Side-chain replacements in a minibinder against a bacterial DNA-binding response regulator

The target was a bacterial DNA-binding response regulator, modelled with this sequence: MKILIVEDDRKTAALLSGALSQEGFEVDVVNDGEAGLQRALRERFEALLVDIMLPGRDGLSLVREMRRLGNVTPVIMLSARGEVEQRVEGLNAGADDYLPKPFAISELLARLRSLLRRQSVAKHTVFSIADLTYDPASCETRRGGKRVELSRRERLLLECLLKAEGRVVSRRDIIGTVWEYDFDPGTNLVDVYVRRLREKVDRDRPQPLIQTVRGLGYALRHQS

The starting design was a helical minibinder of 83 residues: SEPEDVEEDFRDFLAINIKVLEKNPGQPRAVNFVKQQAADADEELGGKSPEIEEFLEEAQAKLGNPDASEEEIKQFLEDALNQ

Folding the sequences together gives this model.
């Protein structure tokens, strides 16, 4: 898991980087808000730790711009303890959590793991429907006991449909979950990836599992 | 996977991202989405070929520029599609 730290105090950045690296995170550090914004837009990170007080572009402006551009990467704001107003501003800018300074490293780690936990819960559970199985820990997919090779996006799409437990998932919700953008491109993007997934999972199967629900989206269902 | 399947998926990938820009003119979210898609092409397509590797190198060079215009990005994708 890759974390970006946006912090102008080099001692604080080094402390955070060291602590996160000990926990197995890959950590990058930048020392100003504009550099932080550009890195977040160019590279994929699992989360950002952003100081509110930064030279140039401040932390609130960084998060607002990320959200304006449809980037939903989890953000924990780090702030000198201020008023409730500063916490409200951070959350209104689109941050996922707020942690006032001074803070214990253990508290930061707990909040970071809590933000990331919703993605990791599925890694301890093998998903199945009929003869289709997906193990998030190994990323292994099988249909009828036979291994099926999926791209990363195809695996995320399958997992999204499996987690819905037969409920219909809209195209917009699929984009938000699989591409991690709160944005509807108004195109057939999802339809193309569903076709690719069908070709790998449902090809030559008498009972296909991936269902189109017209006007609503897609579901993964076992037919009787 | 078959080489023809990878090439077809790459062409579809390019066409989809061109359409995203065409359907969303002047929308910074669409430009950013397409830039991220281009940077992640090997993740999107489930494999690599010399063509995809060349595309990734060119995408980093051309689309890593924060000043790249929507029109420049669209032209880059169209050029790749027509190869």
């Amino acid at each position: 898991m890759k974390i970006l730290i946006v912090e102008d105090d080099r001692k604080t950045a080094a402390l955070l980087s060291g602590a996160l690296s000990q926990e197995g995170f890959e950590v990058d550090v930048v020392n100003d808000g504009e550099a932080g914004l550009q890195r977040a837009l160019r590279e994929r990170f699992e989360a950002l730790l952003v100081d509110i007080m930064l030279p140039g572009r401040d932390g609130l402006s960084l998060v607002r711009e990320m959200r304006r551009l449809g980037n939903v990467t989890p953000v924990i704001m780090l702030s000198a303890r201020g008023e409730v107003e500063q916490r409200v501003e951070g959350l209104n800018a689109g941050a996922d959590d707020y942690l006032p300074k001074p803070f214990a490293i253990s508290e930061l780690l707990a909040r970071l793991r809590s933000l990331l936990r919703r993605q990791s819960v599925a890694k301890h559970t093998v998903f199945s429907i009929a003869d289709l199985t997906y193990d998030p820990a190994s990323c292994e997919t099988r249909r009828g006991g036979k291994r099926v090779e999926l791209s990363r996006r195809e695996r995320l799409l399958l997992e999204c449909l499996l987690k819905a437990e037969g409920r219909v998932v809209s195209r917009r919700d699929i984009i938000g979950t699989v591409w991690e953008y709160d944005f509807d491109p108004g195109t057939n993007l999802v339809d193309v990836y569903v076709r690719r997934l069908r070709e790998k999972v449902d090809r030559d199967r008498p009972q296909p599992l991936i269902q189109t629900v017209r006007g609503l989206g897609y579901a993964l269902r076992h037919q009787s | 996977s078959e080489p023809e399947d990878v090439e077809e998926d790459f062409r579809d990938f390019l066409a989809i991202n061109i359409k995203v820009l065409e359907k969303n003119p002047g929308q910074p979210r669409a430009v950013n989405f397409v830039k991220q898609q281009a940077a992640d092409a090997d993740e999107e397509l489930g494999g690599k070929s010399p063509e995809i590797e060349e595309f990734l190198e060119e995408a980093q060079a051309k689309l890593g520029n924060p000043d790249a215009s929507e029109e420049e990005i669209k032209q880059f994708l169209e050029d790749a599609l027509n190869q």

All structures and outcomes described here were computed, and none was measured in the laboratory. The starting design could not be placed on the target with confidence. It served as the first reference, meaning the best design so far, on which each new design was built and against which it was judged.

1. Replacing Phe33 with Arg, in the binder's second helix, brought a predicted loss in binding. Neither version had a reliable position on the target, so contacts could not explain the difference. Phe33 was kept.

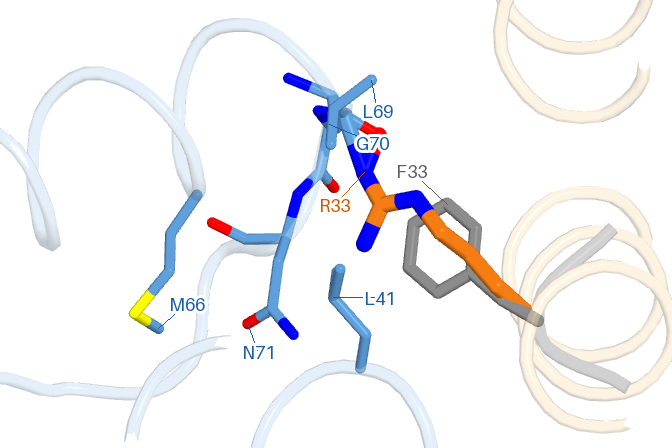
Phe33 to Arg near target Leu41, Met66 and Leu69, with the old binder laid onto the new pose, the old side chain gray, the new one orange and target residues blue. Each close-up shows one of several predicted models, with close polar atoms joined by dashes; only those that persist from model to model count as bonds in the text.

2. Consider Glu8 to Arg with Ala15 to Gln, both in the first helix, which together improved predicted binding. The binder now took a definite position, with Arg8 forming a salt bridge to target Glu199, although it also lay near the like charge of target Arg195. Gln15 made no consistent contact. Reversing the charge opposite Glu199 plausibly helped, but neither replacement was tested alone. Both were carried into the new reference.

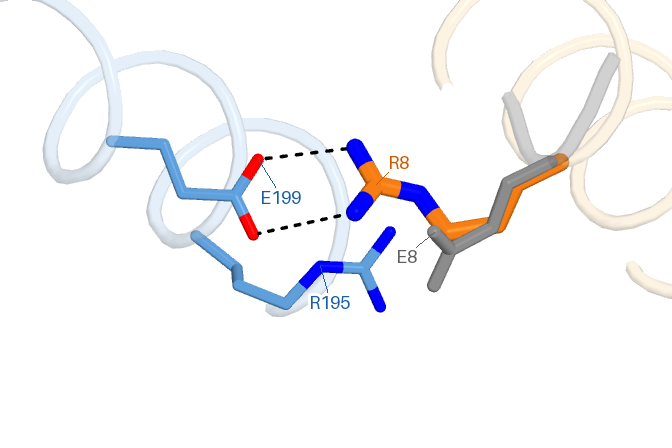
Glu8 to Arg, with target Arg195 and Glu199.

3. The design carrying Pro28 to Glu, in the second helix, was predicted to fall far below the reference. Pro28 had rested against target Arg68, whereas with glutamate the binder could no longer be placed reliably. An acid near an arginine might look attractive, but proline's compact ring or its restraint on the backbone may have mattered more. Pro28 stayed.

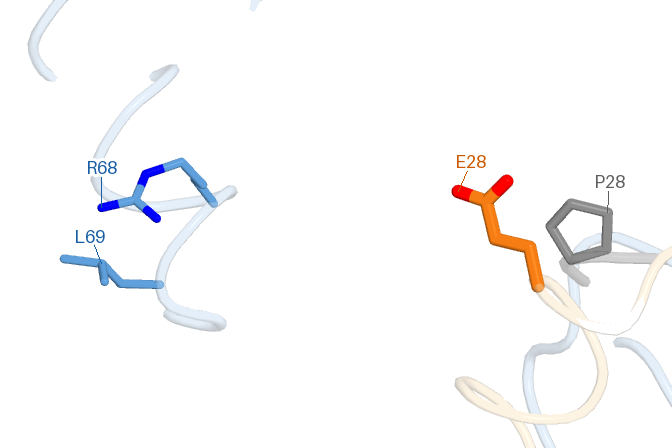
Pro28 to Glu, with target Arg68 and Leu69.

4. When Asp5 was changed to Ile in the first helix, modelled binding improved. Neither residue touched the target steadily. Elsewhere, binder Lys19 and Pro28 lost their packing against target Thr187 and Arg68, respectively, and binder Phe33 lost a backbone hydrogen bond to target Tyr181. These contacts did not explain the gain. Ile5 joined the reference.

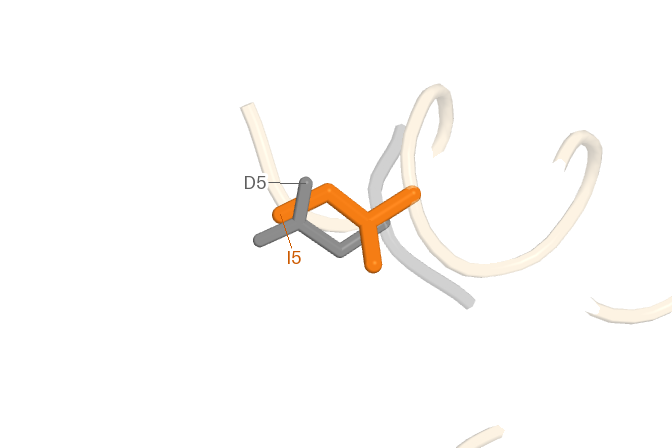
Asp5 to Ile, with no target residue near enough to draw.

5. Pro28 to Leu brought a large predicted loss in complex formation. In this reference the proline lay against target Leu69, and with leucine no dependable pose emerged. Since both a charged and a hydrophobic substitute fared badly, proline's particular shape or rigidity probably supported this arrangement. The reference was unchanged.

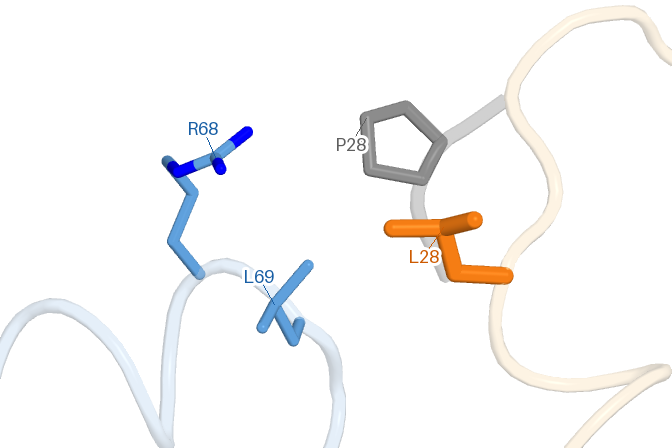
Pro28 to Leu, with the variant laid onto the earlier design's pose beside target Arg68 and Leu69.

6. Take Asp9 to Ser, in the first helix, which greatly worsened predicted binding. Asp9 had formed a salt bridge with target Arg195 and met target Arg196 through packing and a backbone hydrogen bond. With serine the binder's placement became uncertain, suggesting that this pair of arginines favored a negative charge, which a small neutral side chain could not supply. Asp9 was retained.

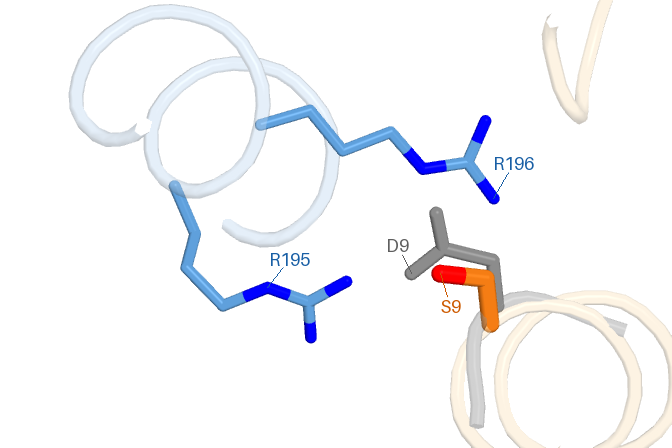
Asp9 to Ser, with the variant laid onto the earlier design's pose beside target Arg195 and Arg196.

7. The design combining Arg29 to Leu and Gln36 to Arg, in the second helix, was predicted to underperform the reference by a wide margin. Arg29 had formed a salt bridge with target Asp182, hydrogen-bonded to the backbones of Arg68 and Asp182, and touched Leu69, Gly70 and Phe183. Binder Gln36 had hydrogen-bonded to the backbone of target Leu41 and lain against Tyr181. The new design had no trustworthy pose, perhaps because this network was disrupted, but neither replacement could be singled out. Both were dropped.

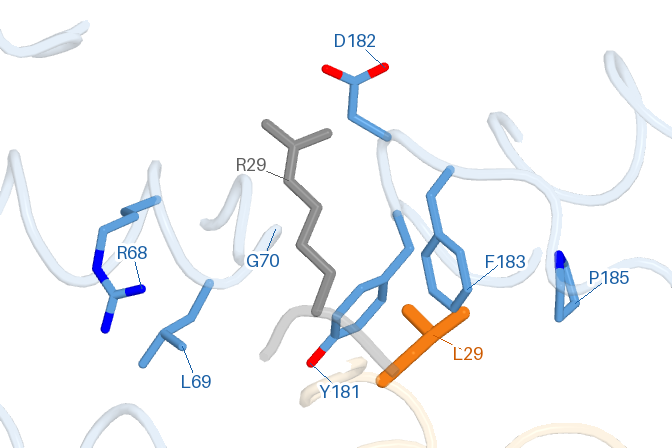
Arg29 to Leu, with the variant laid onto the earlier design's pose near target Arg68, Leu69, Asp182 and Phe183.

8. When Ala59 was changed to Leu in the third helix, predicted binding improved greatly. Neither side chain made steady contact with the target, yet the pose shifted. Binder Asp12, Ile16 and Lys23 gained packing against target Val192, Thr187 and Gly186, respectively, while binder Val20 and Asn24 lost their contacts with target Pro185. The larger leucine may have altered how the binder's helices fitted together, reshaping the interface indirectly. This design became the reference.

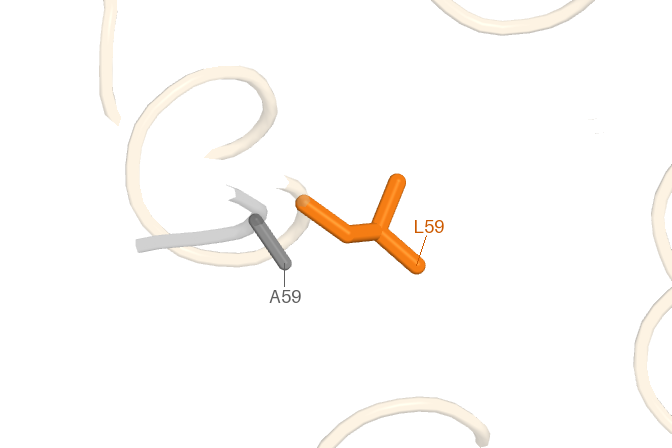
Ala59 to Leu, with no target residue near enough to draw.

9. Asp9 to Trp, together with Asn32 to Tyr in the second helix, produced a large loss in computed binding. Tryptophan still leaned on target Arg196 but lacked the aspartate's salt bridges to Arg195 and Arg196. Binder Asn32 had made a backbone hydrogen bond to target Tyr181, whereas Tyr32 held no lasting contact. The result fitted a need for an acid at position 9, as with serine, although Tyr32 may have contributed. Neither was kept.

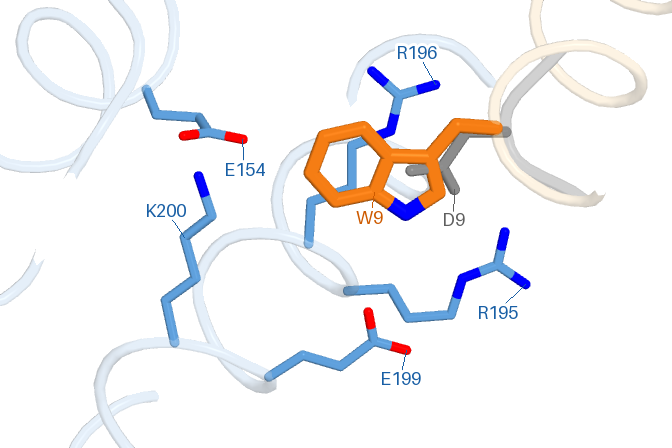
Asp9 to Trp, with target residues including Arg195, Arg196 and Glu199.

10. Consider Asp12 to Glu, in the first helix, which left predicted binding about the same. Both acids touched target Val192 and paired with Arg195. The longer glutamate also reached target Arg196, and binder Asn24 gained a hydrogen bond to the backbone of target Pro185. The added salt bridge may have been worth little because other binder acids already engaged Arg196. Asp12 remained.

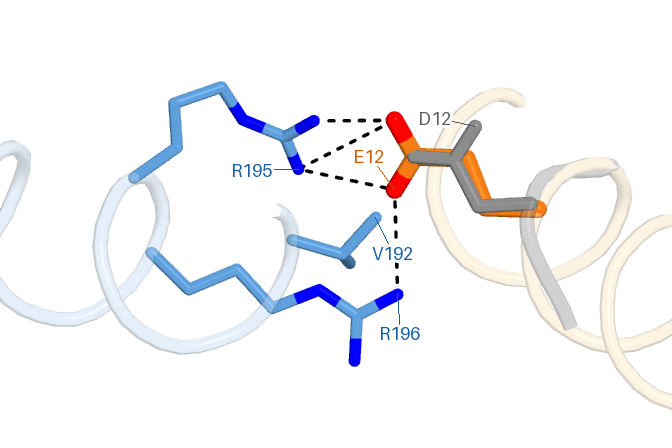
Asp12 to Glu, with target Val192, Arg195 and Arg196.

11. The design with Ile16 to Gln, in the first helix, was predicted to trail the reference. Isoleucine had nestled against target Thr187, Leu189 and Val192. Glutamine hydrogen-bonded to Thr187, Asn188 and the backbone of Leu189, and packed against the latter two, but no longer touched Val192. Binder Val20 and Ala30 gained contact with target Phe183, while binder Arg29 lost its salt bridge to target Asp182. The new polar contacts apparently did not repay the loss of a hydrophobic fit, and Ile16 stayed.

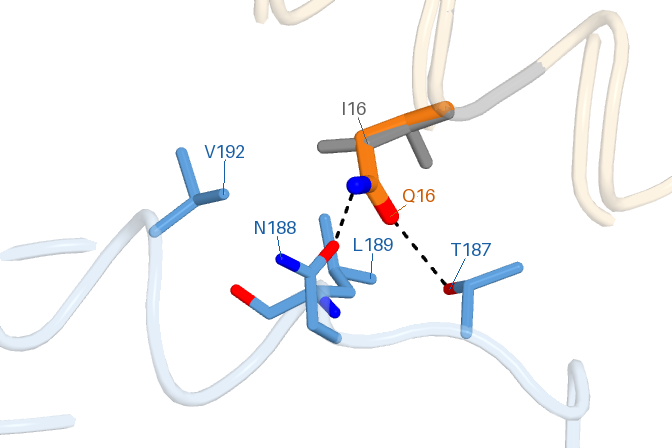
Ile16 to Gln, with the old binder laid onto the new pose beside target Thr187, Asn188, Leu189 and Val192.

12. When Arg29 was changed to Lys, expected binding was essentially untouched. Lysine preserved both the salt bridge to target Asp182 and the packing against Phe183, as suited another long, positively charged side chain. The reference kept Arg29.

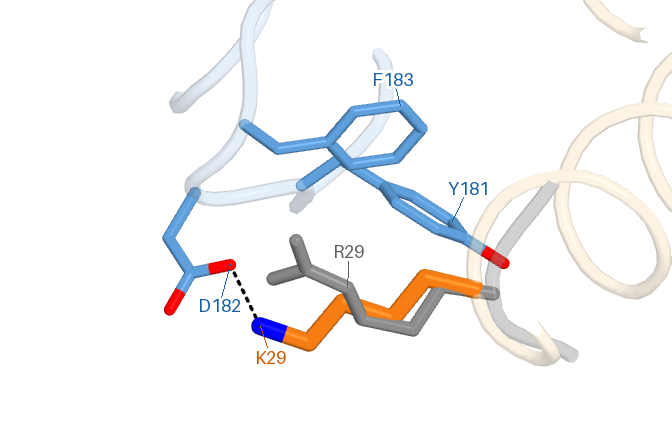
Arg29 to Lys, with target Tyr181, Asp182 and Phe183.

13. Arg29 to Asn made no appreciable difference to predicted complex formation. Asparagine gave up the salt bridge to target Asp182 but lay against Tyr181 as well as Phe183. A positive charge therefore seemed dispensable here, at least in this pose and with aromatic contact maintained. Arg29 was again retained.

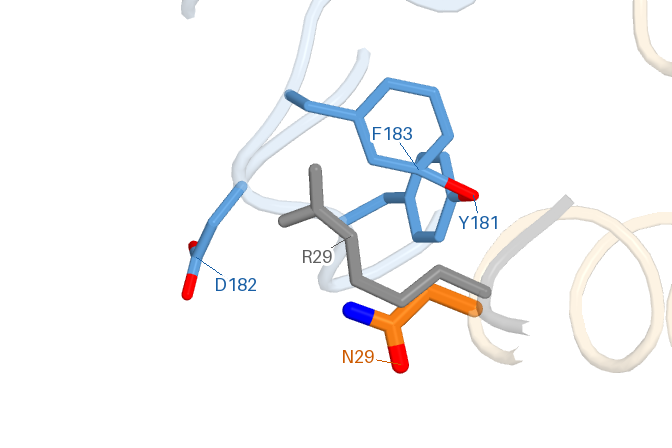
Arg29 to Asn, with target Tyr181, Asp182 and Phe183.

14. Take Glu44 to Trp, in the second helix, which sharply weakened modelled binding. Glutamate had packed against and hydrogen-bonded to target Ser151 and Tyr193, and formed a salt bridge with Arg196. Tryptophan merely rested on Arg196, and binder Lys23 lost its hydrogen bond to the backbone of target Gly186. A bulky ring apparently could not stand in for an acid with three polar partners. Glu44 was kept.

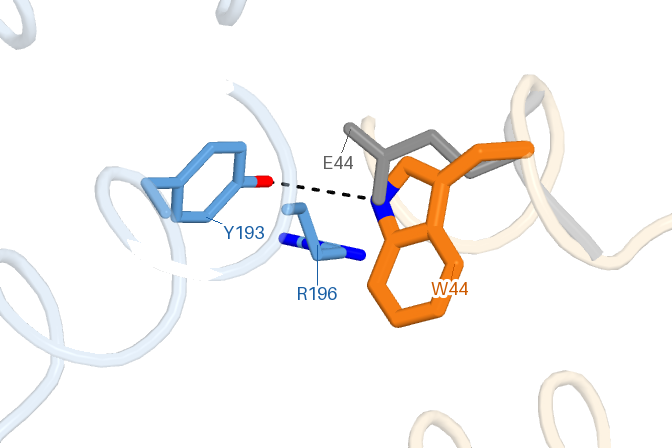
Glu44 to Trp, with the old binder laid onto the new pose beside target Tyr193 and Arg196.

15. The design pairing Lys23 to Leu, in the first helix, with Phe33 to Leu was predicted to roughly match the reference. Leu23 still touched target Gly186, without the hydrogen bond, and Leu33 met the same target residues as phenylalanine: Trp179, Tyr181, Pro185 and Leu189. Binder Asn24 gained a hydrogen bond to the backbone of target Pro185, while binder Gln36 lost contact with target Arg153. Leucine seemed adequate for this hydrophobic patch, though the two replacements could have offset each other. Neither was adopted.

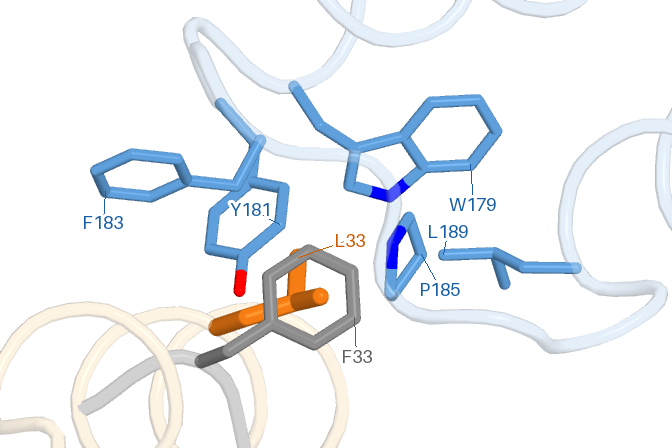
Phe33 to Leu, with target Trp179, Tyr181, Phe183, Pro185 and Leu189.

The best design overall was design 8, which carried Asp5 to Ile, Glu8 to Arg, Ala15 to Gln and Ala59 to Leu. It had a confidently modelled interface and was predicted to bind far better than the start. Its sequence was: SEPEIVERDFRDFLQINIKVLEKNPGQPRAVNFVKQQAADADEELGGKSPEIEEFLEELQAKLGNPDASEEEIKQFLEDALNQ

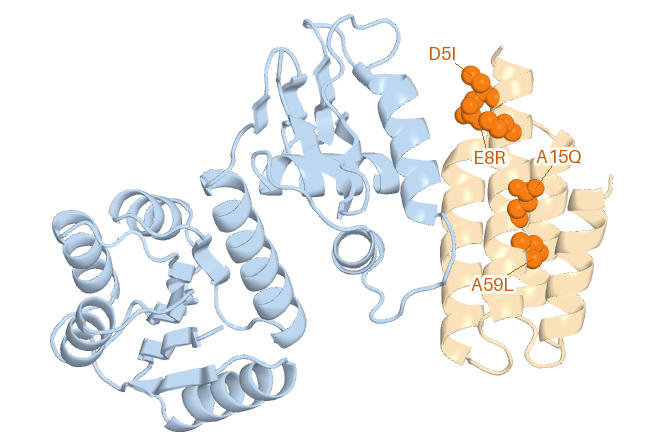
The whole final complex, with the target pale blue, the binder pale orange and the side chains that differ from the start as orange spheres.

The predictions favored a binder whose first two helices offered acids to the target's arginines and hydrophobic side chains to the neighboring patch. The strongest evidence supported binder Asp9, facing target Arg195 and Arg196, and binder Glu44, facing target Ser151, Tyr193 and Arg196. Either acid served at position 12. Binder Arg8 and Asp40 added salt bridges to target Glu199 and Arg153, though neither was tested alone. Around target Leu189, the models preferred isoleucine to glutamine at binder position 16, and accepted phenylalanine or, in a paired change, leucine at 33. Position 29 tolerated Arg, Lys or Asn, while Ile5 and Leu59 helped without steady target contact.

The predictions argued against removing the acids at binder positions 9 and 44, putting arginine at 33, or combining Leu29 with Arg36. They also disfavored replacing Pro28, although that was tested only before the pose shifted.